# Mutational analysis of a minibinder against a Pseudomonas conjugal transfer protein

The starting design was a 73-residue minibinder that lay with two helices against a TrbM/KikA/MpfK family conjugal transfer protein from Pseudomonas. All structures and binding outcomes below were computed, not measured.

Target sequence: MNLKRTIAAFAVVWAVGTSPASYAGDPCKTVICMWGLFSGTGVSGGCKGAVADYFSIVRYRKKKINWNATSDARSQFLNSCPSADRGFTRAINGRFGKSSG

Starting design: ELLTYSEMINLFFKYYKKYKKELQKKKMPKKVRKLNAYALEFMIEMMDKMKNGKKYTKEEFKKMFNKYIKERL

Predicted complex (target, then binder):
Amino acid sequence: MNLKRTIAAFAVVWAVGTSPASYAGDPCKTVICMWGLFSGTGVSGGCKGAVADYFSIVRYRKKKINWNATSDARSQFLNSCPSADRGFTRAINGRFGKSSG
Amino acid sequence: ELLTYSEMINLFFKYYKKYKKELQKKKMPKKVRKLNAYALEFMIEMMDKMKNGKKYTKEEFKKMFNKYIKERL
């Protein structure tokens, strides 16, 4: 019995089961970074990935961007940060939710 | 008592809004823009530190935020 492989396999299974945060990125960091963009500070260092996570959320219908669905998915991502101020997430998504970046 | 990641984000918005409201009452829009930039820098650093295992109490976080902003406004 290879104990190291058994432990690693079990840990990988649990990591996959809990990886919504790493798989979906960090929505709280994205709220903070997108608020910076909304407020006019631009894309500062350390925010490039978080901003890209937001704008990389795109929904399609028949090979064309569905901007309503895109905006809804982006709103859901921001609001998945449980501590995010809904006024901030609503303002961010109102400006950027139907934007290509 | 140590903050969770979620609690830290909540406290950030609370303290940020307080500073912003005070500067807006004083009609200081240039300082509001500086606040936005520095508060973002502070929080990016703090989120990185907590993801790397650093732990802070509410009082420590409050002192760090206030110091960071006061030194730069």
């Amino acid at each position: 019995m290879n104990l190291k492989r058994t432990i690693a396999a079990f840990a990988v299974v649990w990591a996959v089961g809990t990886s919504p945060a790493s798989y979906a990125g960090d929505p709280c960091k994205t709220v903070i970074c997108m608020w910076g963009l909304f407020s006019g500070t631009g894309v500062s260092g350390g925010c490039k990935g978080a901003v890209a996570d937001y704008f990389s959320i795109v929904r399609y219908r028949k090979k064309k961007i569905n901007w309503n669905a895109t905006s809804d998915a982006r709103s859901q991502f921001l609001n998945s940060c449980p501590s995010a101020d809904r006024g901030f997430t609503r303002a961010i998504n109102g400006r950027f939710g139907k934007s290509s970046g | 008592e140590l903050l969770t990641y979620s609690e830290m984000i909540n406290l950030f918005f609370k303290y940020y809004k307080k500073y912003k409201k005070e500067l807006q009452k004083k009609k200081m829009p240039k300082k509001v823009r500086k606040l936005n930039a520095y508060a973002l820098e502070f929080m990016i650093e703090m989120m990185d530190k907590m993801k790397n295992g650093k732990k802070y109490t509410k009082e420590e976080f409050k002192k760090m935020f206030n110091k960071y902003i006061k030194e730069r406004l």

Binder helix 1 ran from target D26, past the loop bearing S83 and D85, to the target's aromatic W35 and F88. Helix 2 covered target K29, S39 and C47, and both helices met at target I32. Each step mutated the incumbent, the best design so far, and was compared with it.

## The aromatic patch and the rim of helix 2

In step 1, grafting Y to H at position 16 and I to M at position 44 onto the starting design loosened its predicted grip. Binder H16 still lay against target W35 and F88 but lacked tyrosine's hydrogen bond to W35. Binder M44 added contacts with target I32 and C33, yet the pose moved and binder N36 left target S39. Neither mutation was kept.

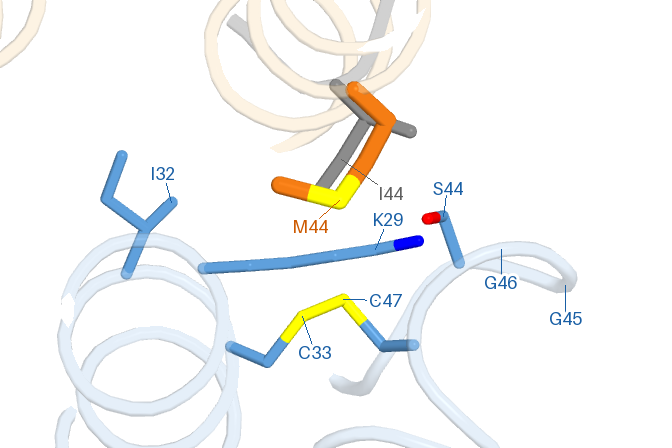
I to M at position 44 near target K29, I32, C33 and C47, with the old side chain gray, the new one orange and target residues blue. Only one of the repeated predictions is pictured each time, with dashes for its possible hydrogen bonds; a bond that most other predictions lack is treated as absent in the text.

In step 2, predicted binding after F to T at position 13 was better than that of the incumbent. The phenylalanine had touched target I32 and F88, whereas threonine packed against D85 and F88. A small, partly polar side chain plausibly suited this border between an aromatic ring and a charged loop. Binder T13 was carried forward.

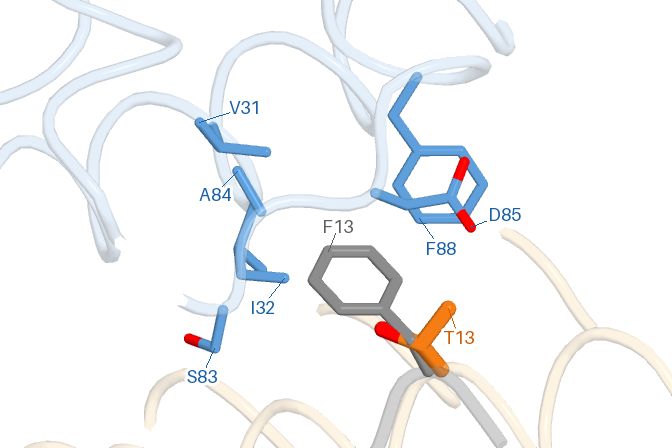
F to T at position 13 beside target I32, D85 and F88.

In step 3, predicted affinity for the variant with N to H at position 36 fell sharply. Asparagine had rested on target S39, but histidine met T41 instead. The binder shifted, and its T13 lost target D85 and F88, suggesting that the ring did not fit the original seating.

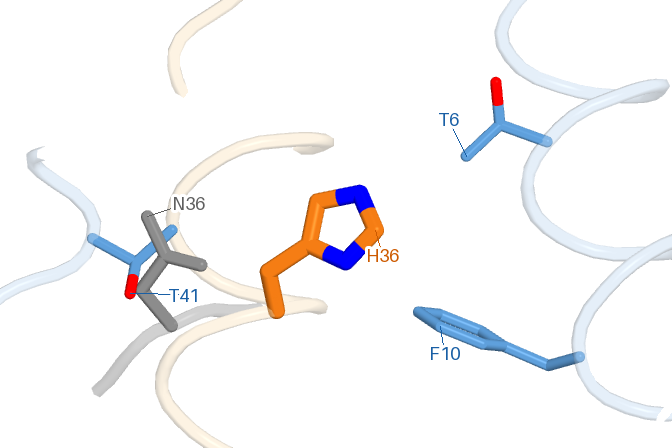
N to H at position 36 with target T6, F10 and T41, the old binder laid onto the new pose.

In step 4, with T to R at position 13, modelled binding deteriorated greatly. No reliable pose emerged. Although arginine might in principle pair with target D85, it was probably too long for the space threonine had occupied.

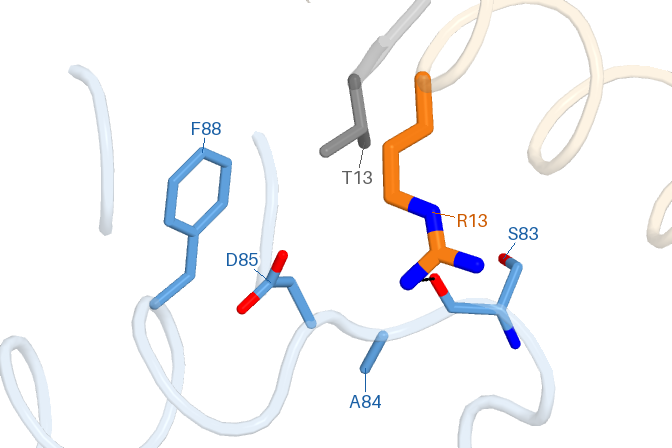
T to R at position 13 near target S83, D85 and F88.

All told, the step 5 variant, S to T at position 6 with Y to V at position 16, was predicted to bind far more weakly. It could not be placed with confidence. Binder S6 had only grazed target S83, whereas Y16 had engaged W35 and F88, so losing the tyrosine was the likelier cause, though this was not isolated.

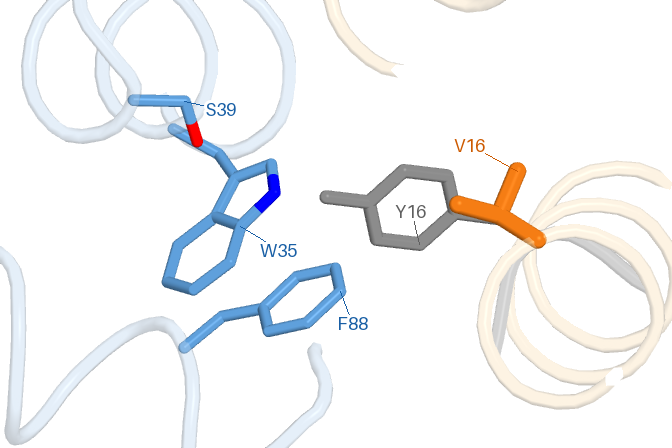
Y to V at position 16 near target W35, S39 and F88, the variant laid onto the earlier design's pose.

In step 6, with K to L at position 20 and A to M at position 37, the binder's predicted hold was much weaker. Both positions had been marginal. Binder L20 now packed against target W35, and M37 against T41, G42 and S44, but the pose shifted, separating binder T13 from target D85 and binder N36 from target S39. Added bulk at the rim may have displaced the helices.

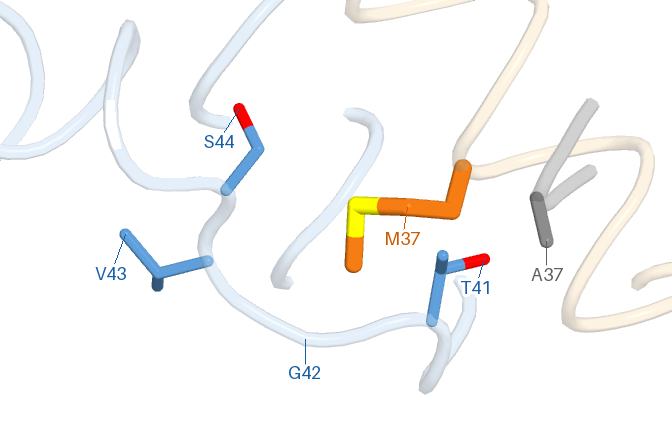
A to M at position 37 beside target T41, G42, V43 and S44.

In step 7, grafting K to H at position 20 onto the incumbent loosened its modelled grip. Lysine had merely brushed target W35, and histidine made no persistent contact. So small a change in contacts did not explain the loss.

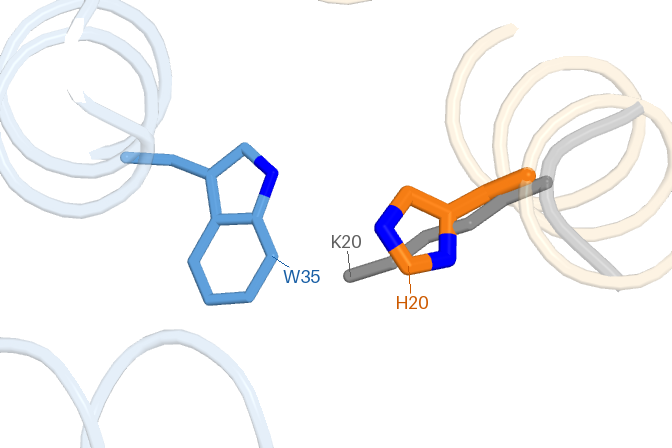
K to H at position 20 near target W35.

## The S83 loop and the surface around target I32

In step 8, computed binding after N to K at position 10 and T to F at position 13 was worse than that of the incumbent. Binder K10 packed against target S83, which asparagine had scarcely reached. The restored F13 added target V31 and I32 to D85 and F88, while binder I44 lost target C33. The result agreed with step 2 in favoring threonine, although the lysine might have contributed.

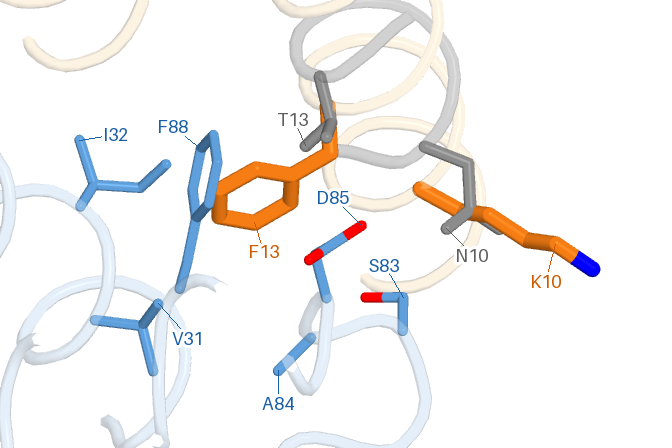
T to F at position 13 and N to K at position 10, with target V31, I32, S83, D85 and F88.

In step 9, predicted affinity for the variant with I to Y at position 9 and I to F at position 44 dropped steeply. No dependable pose was found. Binder I9 had lain against target C28 and S83, and I44 against K29, C33, G46 and C47. One or both sites probably lacked room for a ring.

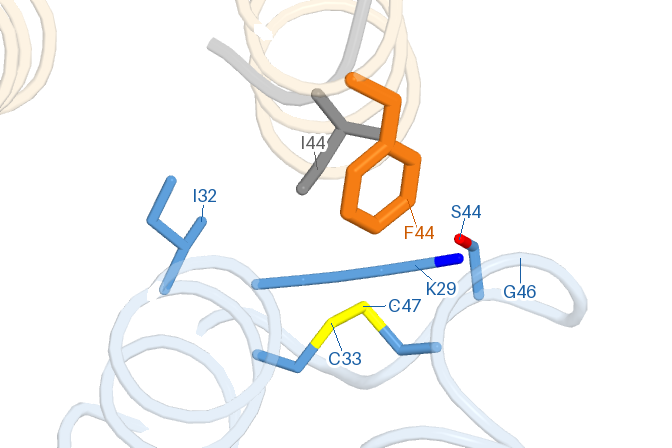
I to F at position 44 among target K29, I32, C33, G46 and C47.

In step 10, with I to V at position 9, modelled binding persisted essentially unchanged. The shorter side chain kept target S83 and gave up C28, while binder S6 gained a backbone hydrogen bond with S83. The C28 contact thus seemed dispensable, but the incumbent stayed.

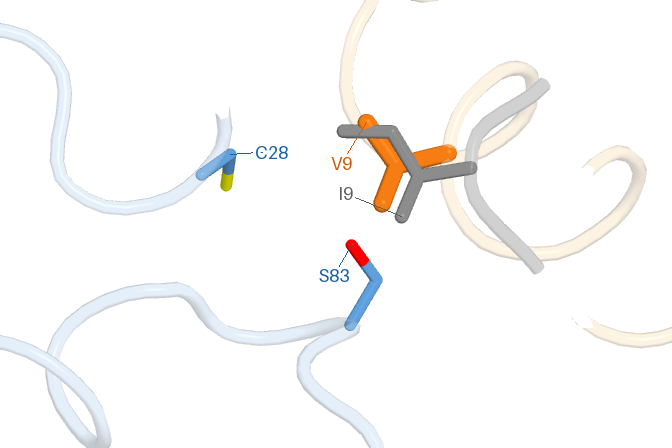
I to V at position 9 beside target C28 and S83.

All told, the step 11 variant, I to V at position 9 with L to V at position 40, was predicted to bind more strongly. Binder V9 again touched only target S83, and V40 kept target I32 while releasing C47. Binder A37 now packed against target T41, and binder I44 against I32, as though helix 2 had settled closer. Since V9 alone had been neutral, the gain pointed to V40, alone or in concert with it. Both were retained.

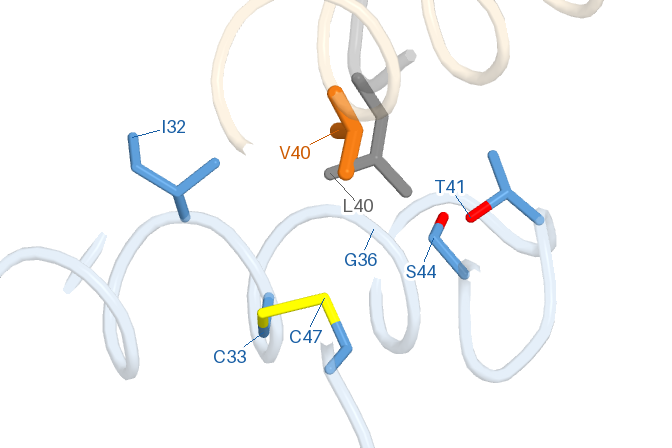
L to V at position 40 near target I32, C33, G36, T41 and C47.

In step 12, with S to Q at position 6 and N to R at position 10, the binder's predicted hold was stronger. Serine had hardly reached target P82 and S83, whereas glutamine packed against both and hydrogen-bonded to S83, including its backbone. Arginine added a hydrogen bond to S83, where asparagine had only packed. Longer polar side chains apparently suited this loop, though their separate contributions were unknown. Both joined the incumbent.

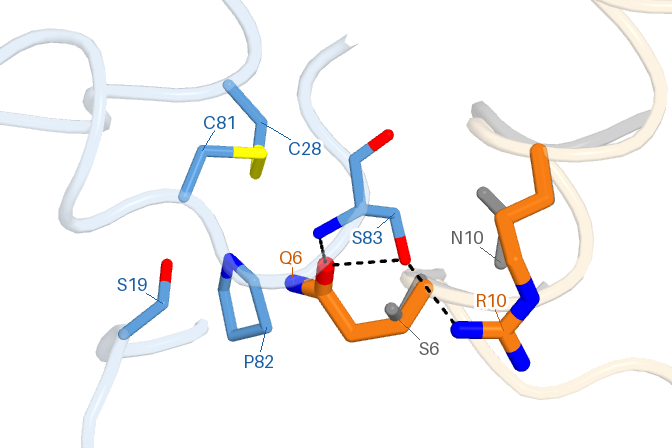
S to Q at position 6 and N to R at position 10, with target C81, P82 and S83.

## Target W35 and the face of helix 2

In step 13, grafting F to W at position 12 and A to G at position 39 onto the incumbent greatly loosened its predicted grip. Binder W12 spread from target I32 onto W35 and F88, while binder Y16 lost W35 and N36 lost target S39. The indole may have crowded out the tyrosine. Binder position 39 had no lasting target contact in either form, but glycine could have destabilized helix 2.

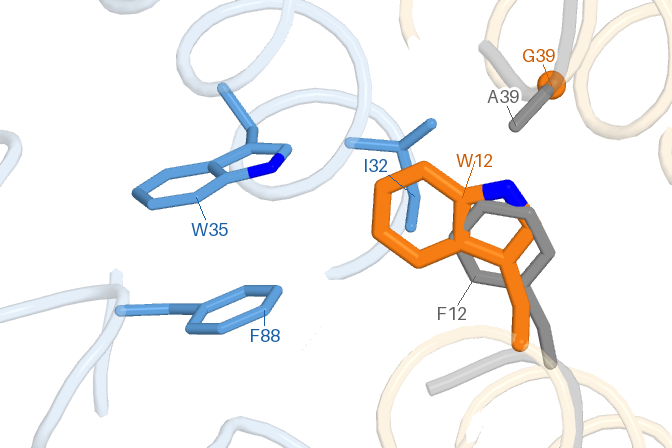
F to W at position 12 and A to G at position 39, with target I32, W35 and F88.

In step 14, modelled binding after N to H at position 36 and E to K at position 41 was far worse than that of the incumbent. Binder H36 left target S39 and only skimmed T41, and binder Y16 lost its hydrogen bond to target W35. Binder K41, like the glutamate, made only glancing contact with target S44. Given step 3, histidine was the main suspect.

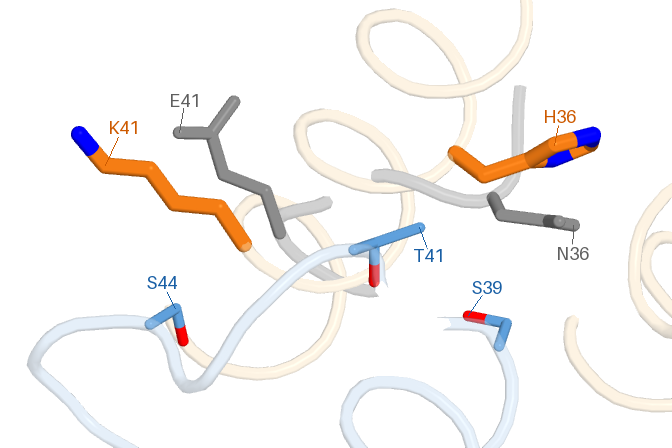
N to H at position 36 and E to K at position 41, with target S39, T41 and S44.

In step 15, predicted affinity for the variant with T to L at position 13 and M to F at position 47 went down markedly. Its pose was unresolved. Binder T13 had fitted against target D85 and F88, and the flexible M47 against C28, K29 and I32. Either the larger leucine or the rigid ring could have obstructed this packing.

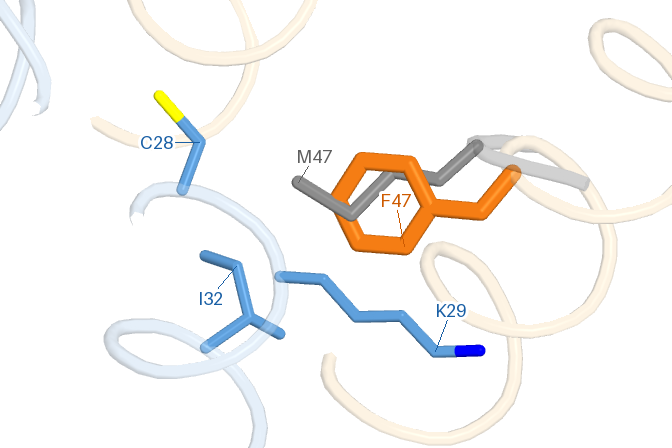
M to F at position 47 near target C28, K29 and I32.

In step 16, with A to V at position 37 and V to S at position 40, computed binding deteriorated severely. Binder V37 touched target T41 as alanine had, but S40 only grazed target I32 and G36. Serine was probably too small and polar to cover I32, although a cost from V37 could not be excluded.

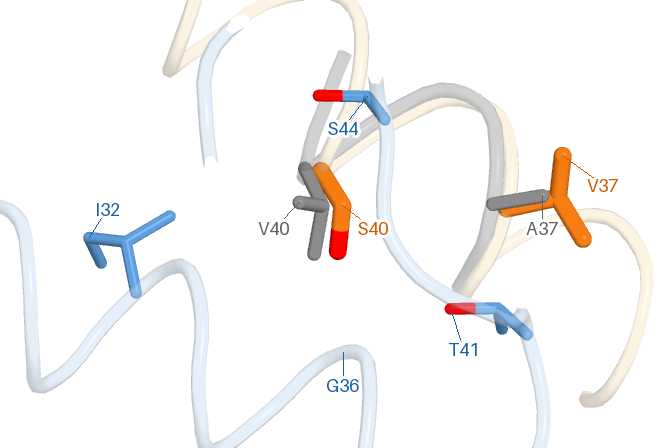
V to S at position 40 and A to V at position 37, with target I32, G36, T41 and S44.

All told, the step 17 variant, E to K at position 41, was predicted to bind about as well as the incumbent. Either side chain only brushed target S44, so charge seemed to matter little here. Binder R10 lost its hydrogen bond to target S83, and V40 its contact with I32, without evident cost. The mutation was not kept.

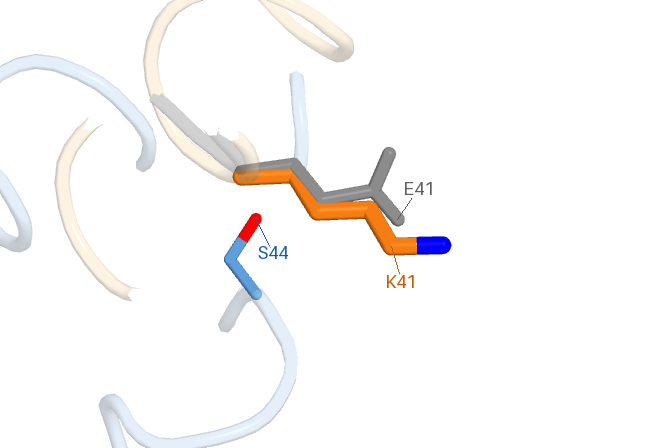
E to K at position 41 beside target S44.

In step 18, with Y to D at position 16 and K to Q at position 17, the binder's predicted hold was far weaker. Binder D16 still hydrogen-bonded to target W35 and touched F88, but no longer packed against W35. Binder Q17 replaced the salt bridge to target D85 with a hydrogen bond and lost F88. The pose moved, suggesting that hydrogen bonds could not replace the ring, the charge or both.

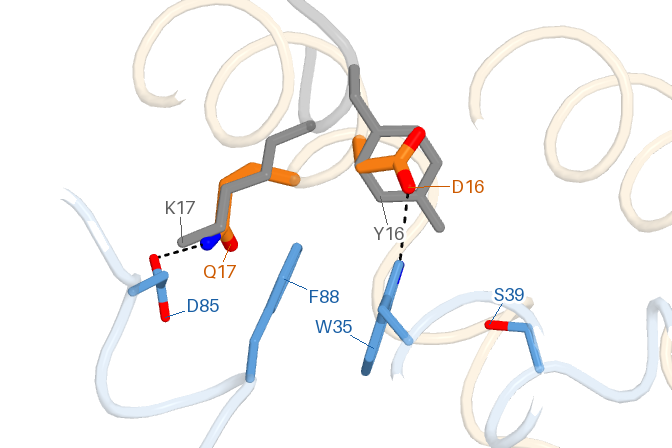
Y to D at position 16 and K to Q at position 17, with target W35, S39, D85 and F88.

In step 19, grafting N to H at position 36 alone onto the incumbent greatly loosened its modelled grip. Histidine again abandoned target S39 for a faint touch on T41. The binder shifted, its Q6 losing packing against target S83 and its T13 leaving D85 and F88. With step 17, this implicated histidine in the step 14 loss.

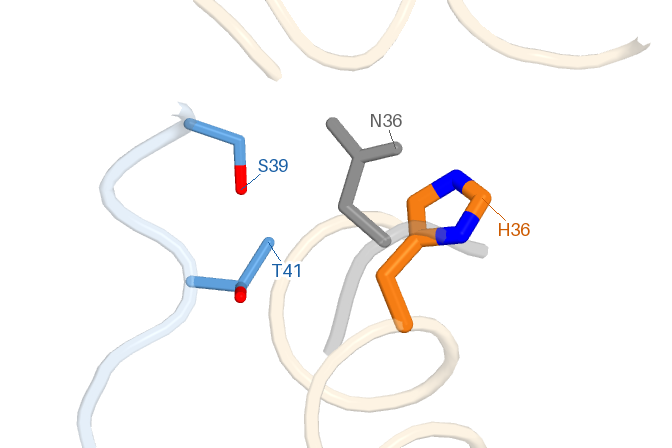
N to H at position 36 near target S39 and T41.

## The final interface and the target's preferences

The best design came from step 12 and carried Q6, V9, R10, T13 and V40. Its interface was confidently modelled, and it was predicted to bind far better than the start.

Final design: ELLTYQEMVRLFTKYYKKYKKELQKKKMPKKVRKLNAYAVEFMIEMMDKMKNGKKYTKEEFKKMFNKYIKERL

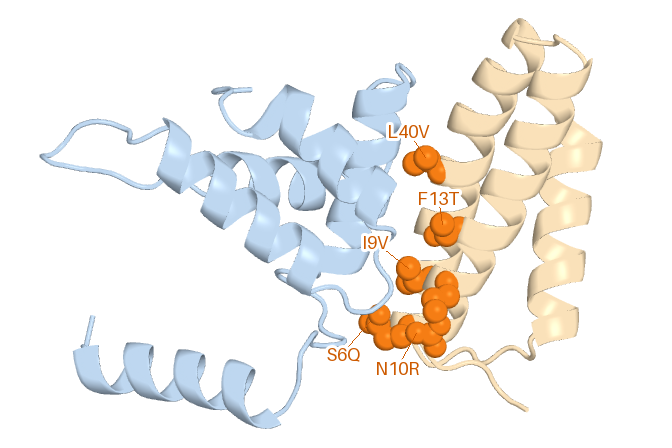
The final complex, with the target pale blue, the binder pale orange and side chains that differ from the start as orange spheres.

The predictions favored moderately sized nonpolar side chains around target I32, supplied by binder F12, V40, M43, I44 and M47. At the target's S83 loop they favored long hydrogen-bonding residues, Q6 and R10 as a pair, with V or I at binder position 9. Against target W35, D85 and F88, they favored a compact T13, an aromatic Y16 able to hydrogen-bond, and a positive K17. Binder Y5 and K51 held target D26, and binder D48 paired with target K29, although these positions were never varied.

The clearest things to avoid were histidine in place of binder N36, beside target S39, larger residues at position 13, and histidine at position 20. Paired mutations also argued, less directly, against larger rings at binder positions 9, 12, 44 and 47, bulk at 37, serine at 40 and replacement of Y16. Overall, the predictions favored side chains that preserved the seating of both helices over those that simply touched more of the target.